# Fitting an antibody to UPF0235 protein ESZ00_16830

How do you grip a surface that is partly greasy and partly charged? That was the problem posed by this site on UPF0235 protein ESZ00_16830, from Silvibacterium, where hydrophobic side chains lay among acids and bases. Covering the former tends to pay, while burying the latter without a partner tends to cost. Every structure and binding effect here, however plausible, was computed rather than measured.

The target: MRDEPGGVTIAVRVTPRASRSKITGIYEDPDGARVKIALAAPPVDGKANDALLAFMADVLGVPRSTVTLVAGDTSRSKRLRVAGILARDVCALLDRR

The starting antibody Fv: VH: QVQLVQSGAEVKKPGASVKVSCKASGYTIDDGRVHWVRQAPGQGLEWIGEFLDYFDQPNYNEKFKSKATMTVDTSTNTAYMELSSLRSEDTAVYYCASVIRRGGYFSRDYWGQGTLVTVSS VL: DIQMTQSPSSLSASVGDRVTITCSASSSVRLYYWYQQKPGKAPKLLIYDASNLQSGVPSRFSGSGSGTDYTFTISSLQPEDIATYYCQQKYLRTYTFGQGTKVEIK

Predicted complex (target, then binder):
């Protein structure tokens, strides 16, 4: 996760076709931590991406319109941008609660 | 369909504890997010906290962090809130509410009927 | 340390009047919800995410706003709309209710 002007970018790894949407873990890679997500959505690109953004908005408690996909449109490894929050606030929500 | 049924009214003395139950039917309790809200007589709504399905952990309003303990028992499909060290100002109707999501989208919320807790000497 | 203000605290209007209730905060990255509560009943969600009408809610109810200022409108007040209305905001994991607006018929 990385602070940027006006928001934060969050790296995620998505596993589709779950029975329900959950945060399944945080894992480390050389570029920083990534959030692992099981997503209750079919792997139809438009539908899965919309479900991911809605889920993350709900988890973070922010408006859906503040969450955008910035990379990985067709990949399981994605980056999301969330406007108007700090990286430390996201880390506190995802790692600790 | 989806229904939340709360335990009955309680009368307690200051310093006692009370445990309010909220039994779900029509869905599995750990598939939703459970909130607790209180309303003192003649007063507005006050959010106590939530039990987060995607972390299986409570998230409390700071005001209630040392007063409330929220748990979920999946074997009985029931959410609980225990209030400790009761004072007269804790007299209120306590509501549970559940937000159910399907496919990662908000579906709708459901409310229990409320549980009156009266704290008097 | 975000401040939230719901106004007015009460109002009285005639059947058919347009009623407007406001809720505001110091930050623009907040979710807003609007609830109706009738005496002796649990609250009922009317509007989620500031402007989305919950299923089964009459179309005379609406919500709008952006940034720090949000409004809830009843386009034509009906007798069954006598209730107390609450805004609620969510930021991250913290939820806060407004103090409520009691709506009465003249």
């Amino acid at each position: 996760m990385r602070d940027e002007p006006g928001g934060v970018t969050i790296a995620v790894r998505v596993t589709p076709r779950a029975s329900r949407s959950k945060i399944t873990g945080i894992y480390e890679d050389p570029d920083g931590a990534r959030v692992k997500i099981a997503l209750a959505a079919p792997p139809v690109d438009g539908k899965a991406n919309d479900a991911l953004l809605a889920f993350m908005a709900d988890v973070l408690g922010v408006p859906r319109s503040t969450v955008t996909l910035v990379a990985g449109d067709t990949s399981r490894s994605k980056r999301l941008r969330v406007a108007g929050i700090l990286a430390r606030d996201v880390c506190a929500l995802l790692d600790r609660r | 369909q989806v229904q939340l049924v709360q335990s009955g009214a309680e009368v307690k003395k200051p310093g006692a504890s009370v445990k309010v139950s909220c039994k779900a039917s029509g869905y599995t309790i750990d598939d939703g997010r459970v909130h607790w809200v209180r309303q003192a007589p003649g007063q507005g709504l006050e959010w106590i906290g939530e039990f987060l399905d995607y972390f299986d952990q409570p998230n409390y309003n700071e005001k209630f962090k040392s007063k409330a303990t929220m748990t979920v028992d999946t074997s009985t499909n029931t959410a609980y809130m225990e209030l400790s060290s009761l004072r007269s100002e804790d007299t209120a109707v306590y509501y549970c509410a559940s937000v159910i999501r399907r496919g990662g989208y908000f579906s709708r919320d459901y409310w229990g009927q409320g549980t009156l807790v009266t704290v008097s000497s | 340390d975000i401040q939230m203000t719901q106004s007015p605290s009460s109002l009285s209007a005639s059947v058919g009047d347009r009623v407007t209730i406001t809720c505001s905060a110091s930050s623009s990255v907040r979710l807003y919800y609007w609830y109706q509560q009738k005496p002796g009943k649990a609250p009922k969600l009317l509007i989620y995410d500031a402007s989305n009408l919950q299923s089964g809610v009459p179309s005379r109810f609406s919500g709008s706003g952006s940034g720090t200022d949000y409004t809830f409108t009843i386009s034509s007040l009906q007798p069954e709309d006598i209730a107390t209305y609450y805004c609620q905001q969510k930021y991250l994991r913290t939820y806060t209710f407004g103090q409520g607006t009691k709506v009465e018929i003249k």

I'll mark binder residues HC or LC, for heavy or light chain; unmarked residues are the target's. Numbering runs sequentially along each chain.

## Trial 1: HC Phe55Leu

HC Phe55Leu made predicted binding stronger. In CDR-H2, the phenylalanine had rested against Ile23 and Leu94. Leucine kept Ile23 and traded Leu94 for Arg96, suggesting that a smaller aliphatic side chain suited this spot. The mutation was carried forward.

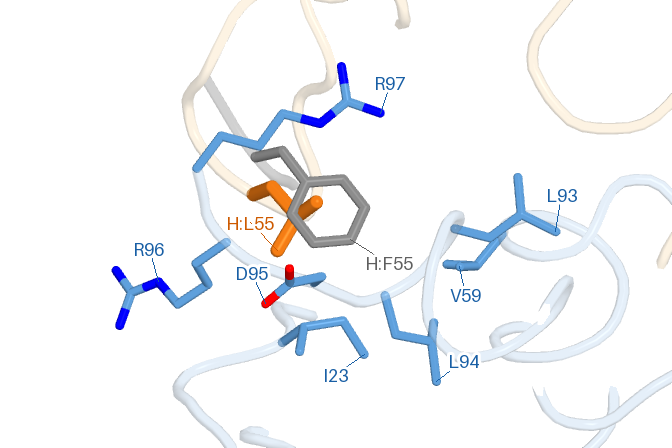
HC Phe55Leu near Ile23, Leu94 and Arg96, with the old side chain gray, the new one orange and target residues blue. These views use one predicted model apiece and draw its polar contacts as dashes; the discussion ignores those that don't recur across predictions.

## Trial 2: HC Tyr54Phe, HC Gly104Ala, LC Lys90Arg

With HC Tyr54Phe, HC Gly104Ala and LC Lys90Arg, the binder was predicted to bind more readily. Without its hydroxyl, HC Phe54 still lay against Phe55 and Val59 and kept its backbone hydrogen bond to Ile23. In CDR-H3, glycine had grazed Ala54, whereas alanine settled against Ala51. LC Arg90 made less contact with Gly61 than lysine had, and HC Asp30 gained a salt bridge to Lys22. No single mutation could take the credit, and all three were kept.

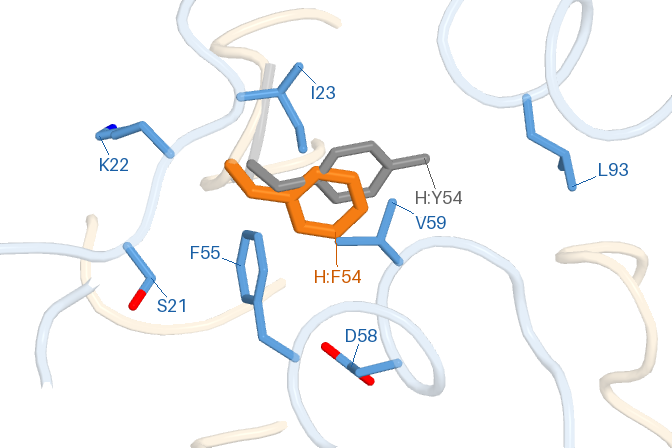
HC Tyr54Phe beside Ile23, Phe55 and Val59.

## Trial 3: HC Arg33Asn, HC Gln57Asp, LC Leu31Trp

HC Arg33Asn, HC Gln57Asp and LC Leu31Trp appeared highly detrimental to modelled binding. HC Asn33 lost the salt bridge to Asp58, and HC Asp57 lost glutamine's hydrogen bonds to the Asp95 and Arg97 backbone. The tryptophan left Gly61 and reached Thr66 and Ile85, while the pose shifted. Its broader contact apparently could not offset the polar losses, and the set was dropped.

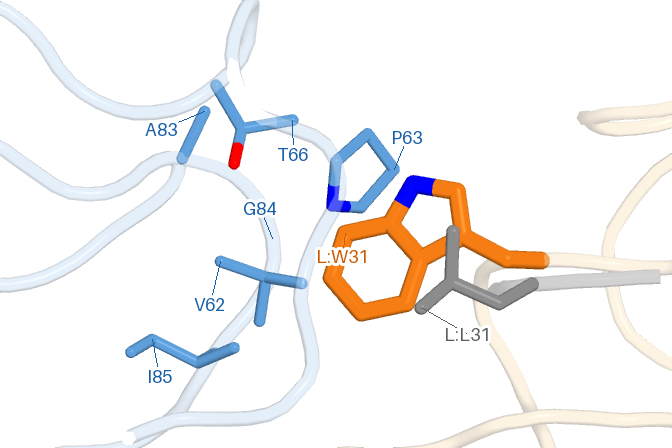
LC Leu31Trp near Val62, Pro63, Thr66 and Ile85, with the old binder laid onto the new pose.

## Trial 4: HC Phe106Pro

Introducing HC Phe106Pro increased the binder's predicted affinity. This CDR-H3 phenylalanine had made no lasting contact, whereas proline sat against Asp58. Proline also restricts the backbone, so it may have steadied the loop. This became the best design so far.

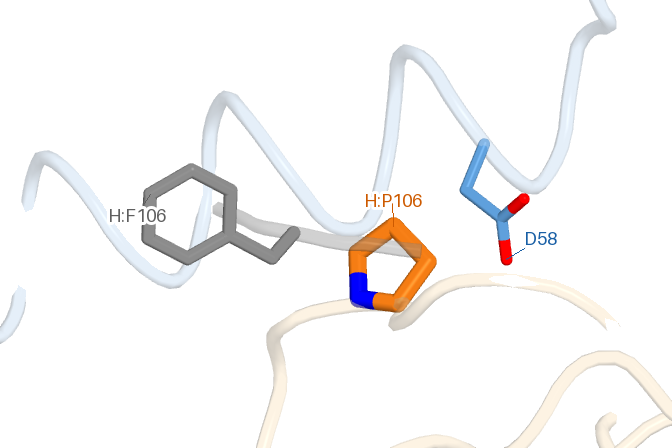
HC Phe106Pro beside Asp58, with the old binder laid onto the new pose.

## Trial 5: HC Arg101Tyr, HC Ala104Gln, LC Arg93Tyr

HC Arg101Tyr, HC Ala104Gln and LC Arg93Tyr made computed binding much weaker. HC Tyr101 touched Asp58 but could not replace arginine's salt bridge. HC Gln104 gave up alanine's fit against Leu39 and Ala51 and its backbone bond to Ala40. LC Tyr93 lost the hydrogen bonds to the Val59 and Leu93 backbone. The pose moved, and none was retained.

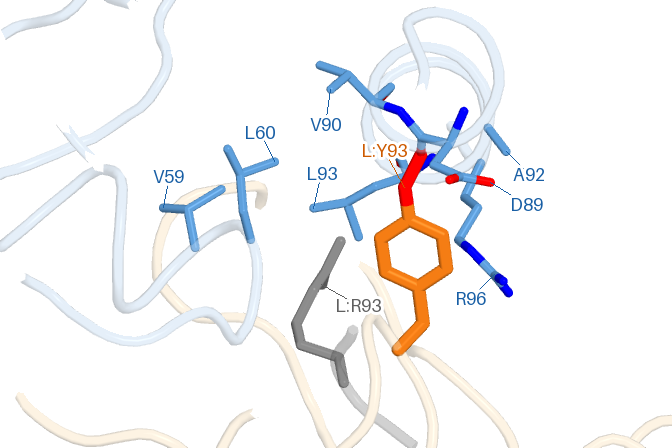
LC Arg93Tyr near Val59, Ala92, Leu93 and Arg96.

## Trial 6: HC Arg33Phe, HC Tyr105Met, LC Leu31Met

Carrying HC Arg33Phe, HC Tyr105Met and LC Leu31Met, the binder was expected to bind far less readily. HC Phe33 offered Asp58 a nonpolar ring in place of a countercharge. HC Met105 lost tyrosine's hold on Ala51 and Ala54, and LC Met31 let go of Gly61. Any of these could have contributed, as could the accompanying shift in pose. All were discarded.

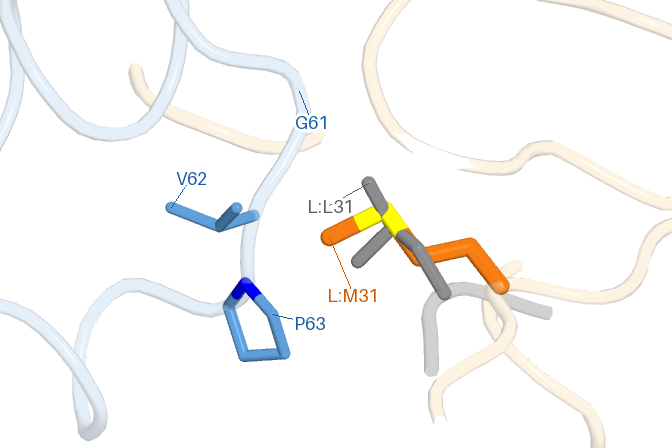
LC Leu31Met beside Gly61, Val62 and Pro63.

## Trial 7: HC Phe54Tyr, HC Arg101Tyr, LC Arg30Asn

HC Phe54Tyr, HC Arg101Tyr and LC Arg30Asn appeared detrimental to predicted binding. Restoring the hydroxyl left the contacts of HC position 54 unchanged. HC Tyr101 again lacked the Asp58 salt bridge, although LC Arg90 formed one. LC Asn30 lost arginine's contact with Pro63 and its bond to the Ala83 backbone. The two missing arginines seemed the likelier cause, and the best design so far stood.

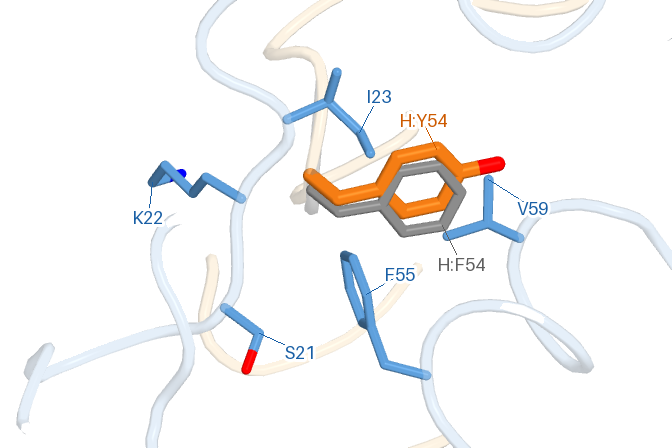
HC Phe54Tyr next to Ile23, Phe55 and Val59.

## Trial 8: LC Leu31Ala

Introducing LC Leu31Ala decreased the computed affinity. In CDR-L1, leucine had covered Gly61, Val62 and Pro63, while alanine held none of them. A methyl group was presumably too short for this nonpolar loop, so leucine stayed.

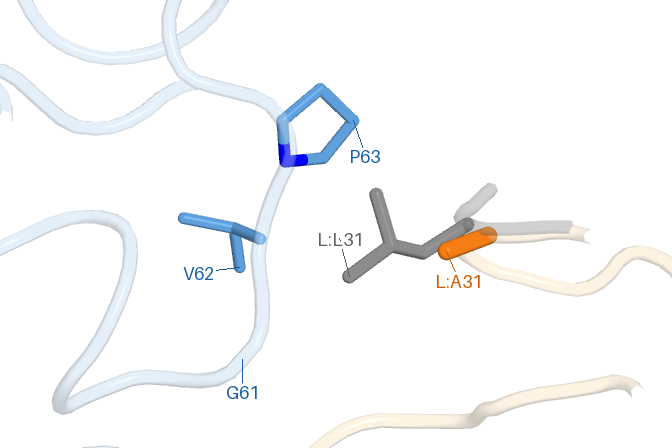
LC Leu31Ala facing Gly61, Val62 and Pro63.

## Trial 9: HC Leu55Tyr, LC Leu31Gly, LC Arg90Lys

HC Leu55Tyr, LC Leu31Gly and LC Arg90Lys made predicted binding far weaker. HC Tyr55 exchanged Arg96 for Leu94, adding a hydrogen bond to its backbone. LC Gly31 lost the loop, as alanine had, while LC Lys90 merely brushed Gly61, like arginine. The pose shifted and HC Gln57 lost both backbone bonds, so blame was hard to assign. The set was abandoned.

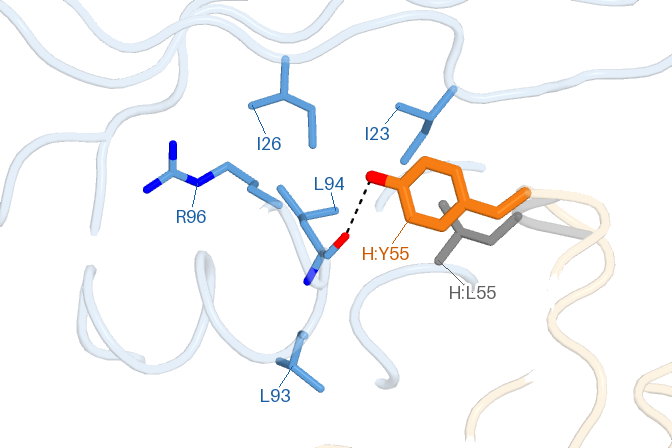
HC Leu55Tyr near Ile23, Leu94 and Arg96.

## Trial 10: LC Tyr91Arg

Given LC Tyr91Arg, the binder was predicted to bind much less readily. The CDR-L3 tyrosine had leaned on Val62, whereas arginine only skimmed Gly61 and Gly84. A flexible, charged side chain was probably a poor cover for valine, and tyrosine remained.

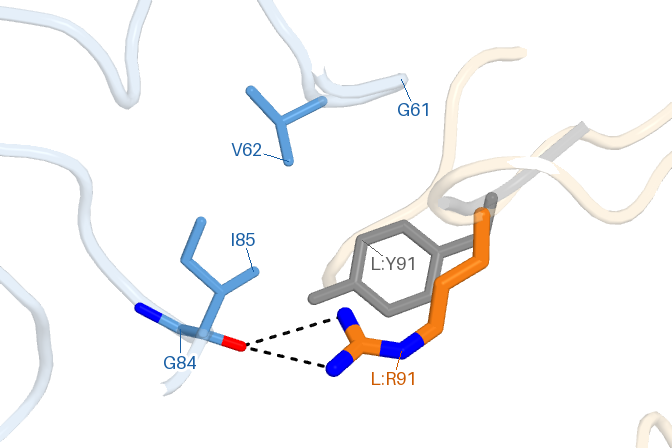
LC Tyr91Arg near Gly61, Val62 and Gly84.

## Trial 11: LC Arg93Lys

LC Arg93Lys appeared strongly detrimental to computed binding. Lysine kept the charge and the contact with Leu93, yet lost the hydrogen bonds to the Val59 and Leu93 backbone. Neighbouring LC Leu92 also lost its backbone bond to Gly61. Arginine's broad guanidinium group can bridge separate carbonyls, which may explain why charge was not enough. Arginine was kept.

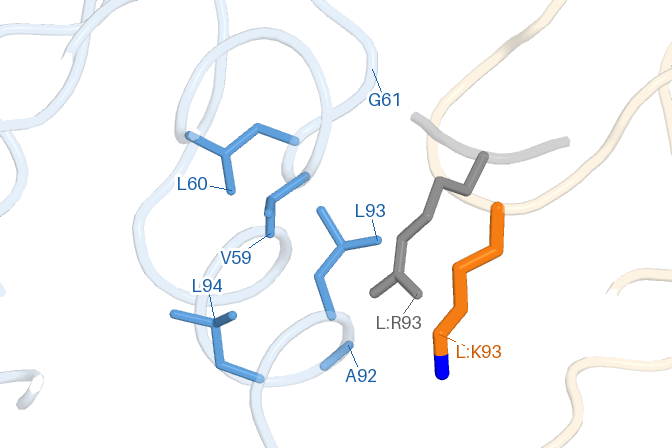
LC Arg93Lys beside Val59 and Leu93.

## Trial 12: HC Gln57Gly

Introducing HC Gln57Gly sharply decreased the predicted affinity. Glutamine had hydrogen-bonded to the backbone of Asp95 and Arg97, and glycine made no stable contact. CDR-H2 had probably lost a tether to the target's tail, so the mutation was set aside.

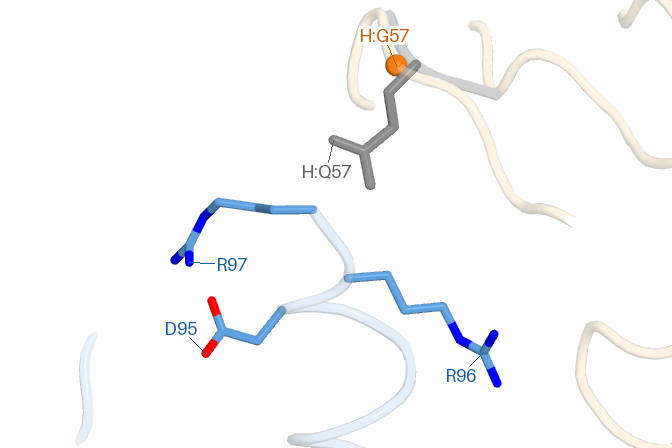
HC Gln57Gly near Asp95, Arg96 and Arg97.

## Trial 13: LC Arg90Thr

LC Arg90Thr made modelled binding weaker. Both side chains scarcely reached Gly61, so their own contacts did not explain the result. The effect may have been indirect, since HC Arg33, HC Leu55 and HC Gln57 each lost an interaction. Arginine stayed.

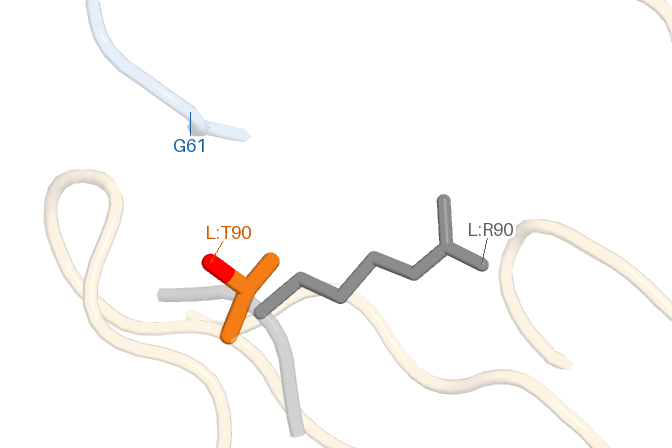
LC Arg90Thr near Gly61.

## Trial 14: HC Asp31Tyr, HC Tyr105Phe, LC Tyr91Thr

With HC Asp31Tyr, HC Tyr105Phe and LC Tyr91Thr, the binder was expected to bind far less readily. HC Tyr31 replaced a salt bridge to Arg20 with simple packing. HC Phe105 lost tyrosine's bond to the Ala51 backbone along with its packing, and LC Thr91 left Val62. With three contacts disturbed and the pose displaced, no one cause stood out. None was carried forward.

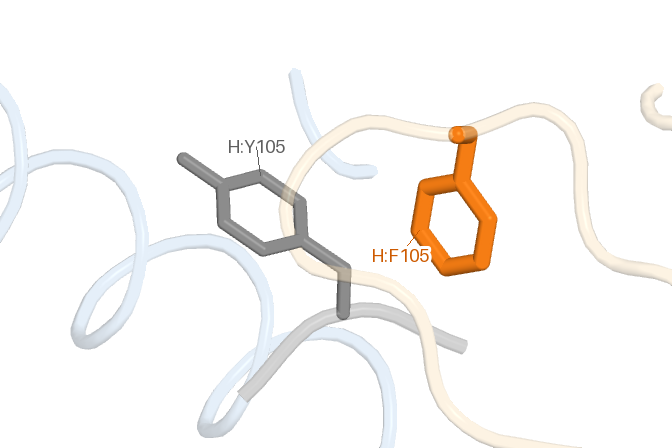
HC Tyr105Phe, with the old binder laid onto the new pose and no target residue close enough to draw.

## Trial 15: HC Thr28Trp, HC Asp53Tyr, HC Pro106Ile

HC Thr28Trp, HC Asp53Tyr and HC Pro106Ile appeared very detrimental to predicted binding. HC Trp28 lay against Arg20, which threonine had only grazed, and HC Tyr53 added contact with Phe55 and a hydrogen bond to Asp58. But HC Ile106 lost proline's contact with Asp58, and HC Arg101 left Phe55. Losing proline may have loosened CDR-H3, though the contacts hardly explained so large a fall. The set was dropped.

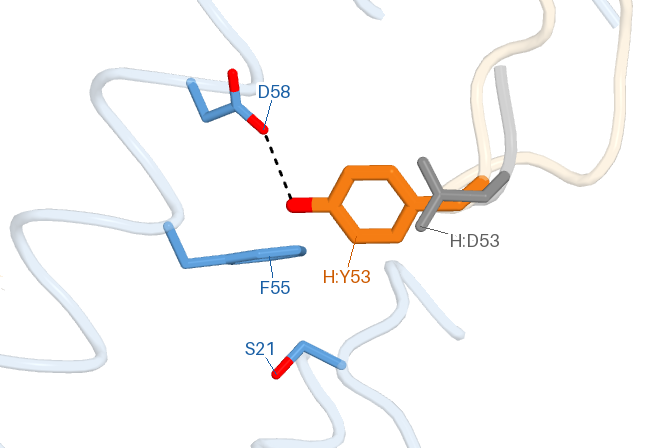
HC Asp53Tyr near Ser21, Phe55 and Asp58.

## The final design

The best design came from trial 4 and combined HC Tyr54Phe, HC Phe55Leu, HC Gly104Ala, HC Phe106Pro and LC Lys90Arg. It was predicted to bind far better than the start, with a confidently modelled interface.

Its sequence: VH: QVQLVQSGAEVKKPGASVKVSCKASGYTIDDGRVHWVRQAPGQGLEWIGEFLDFLDQPNYNEKFKSKATMTVDTSTNTAYMELSSLRSEDTAVYYCASVIRRGAYPSRDYWGQGTLVTVSS VL: DIQMTQSPSSLSASVGDRVTITCSASSSVRLYYWYQQKPGKAPKLLIYDASNLQSGVPSRFSGSGSGTDYTFTISSLQPEDIATYYCQQRYLRTYTFGQGTKVEIK

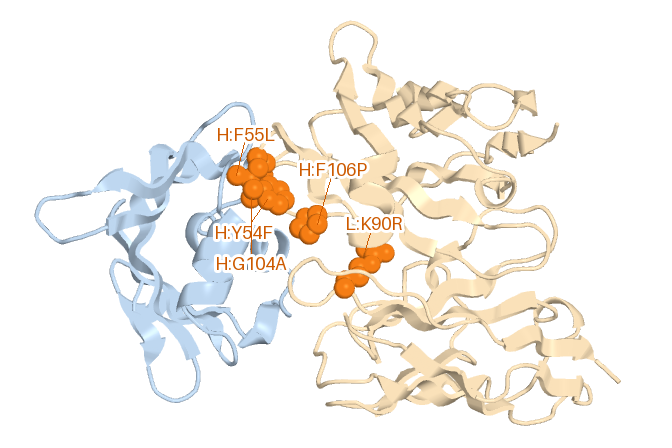
The final complex, with the target pale blue, the binder pale orange and side chains that differ from the start as orange spheres.

## What this target wants

Single mutations gave the clearest lessons. The predictions favored hydrogen-bonding side chains that reached the target's backbone: LC Arg93 for Val59 and Leu93, and HC Gln57 for Asp95 and Arg97. They favored nonpolar cover from LC Leu31 and LC Tyr91 over the Gly61–Pro63 loop, and from HC Leu55 against Ile23. They also preferred proline at HC 106 and arginine over threonine at LC 90.

Less certainly, because these positions changed only in groups, they favored HC Arg33 and HC Arg101 around Asp58, HC Asp31 opposite Arg20, an aromatic ring at HC 54, and a small HC Ala104 beside HC Tyr105 at Ala51.

The predictions argued against shortening the side chains that covered the loop, replacing LC Arg93 even with lysine, and trading salt bridges or backbone hydrogen bonds for bulk.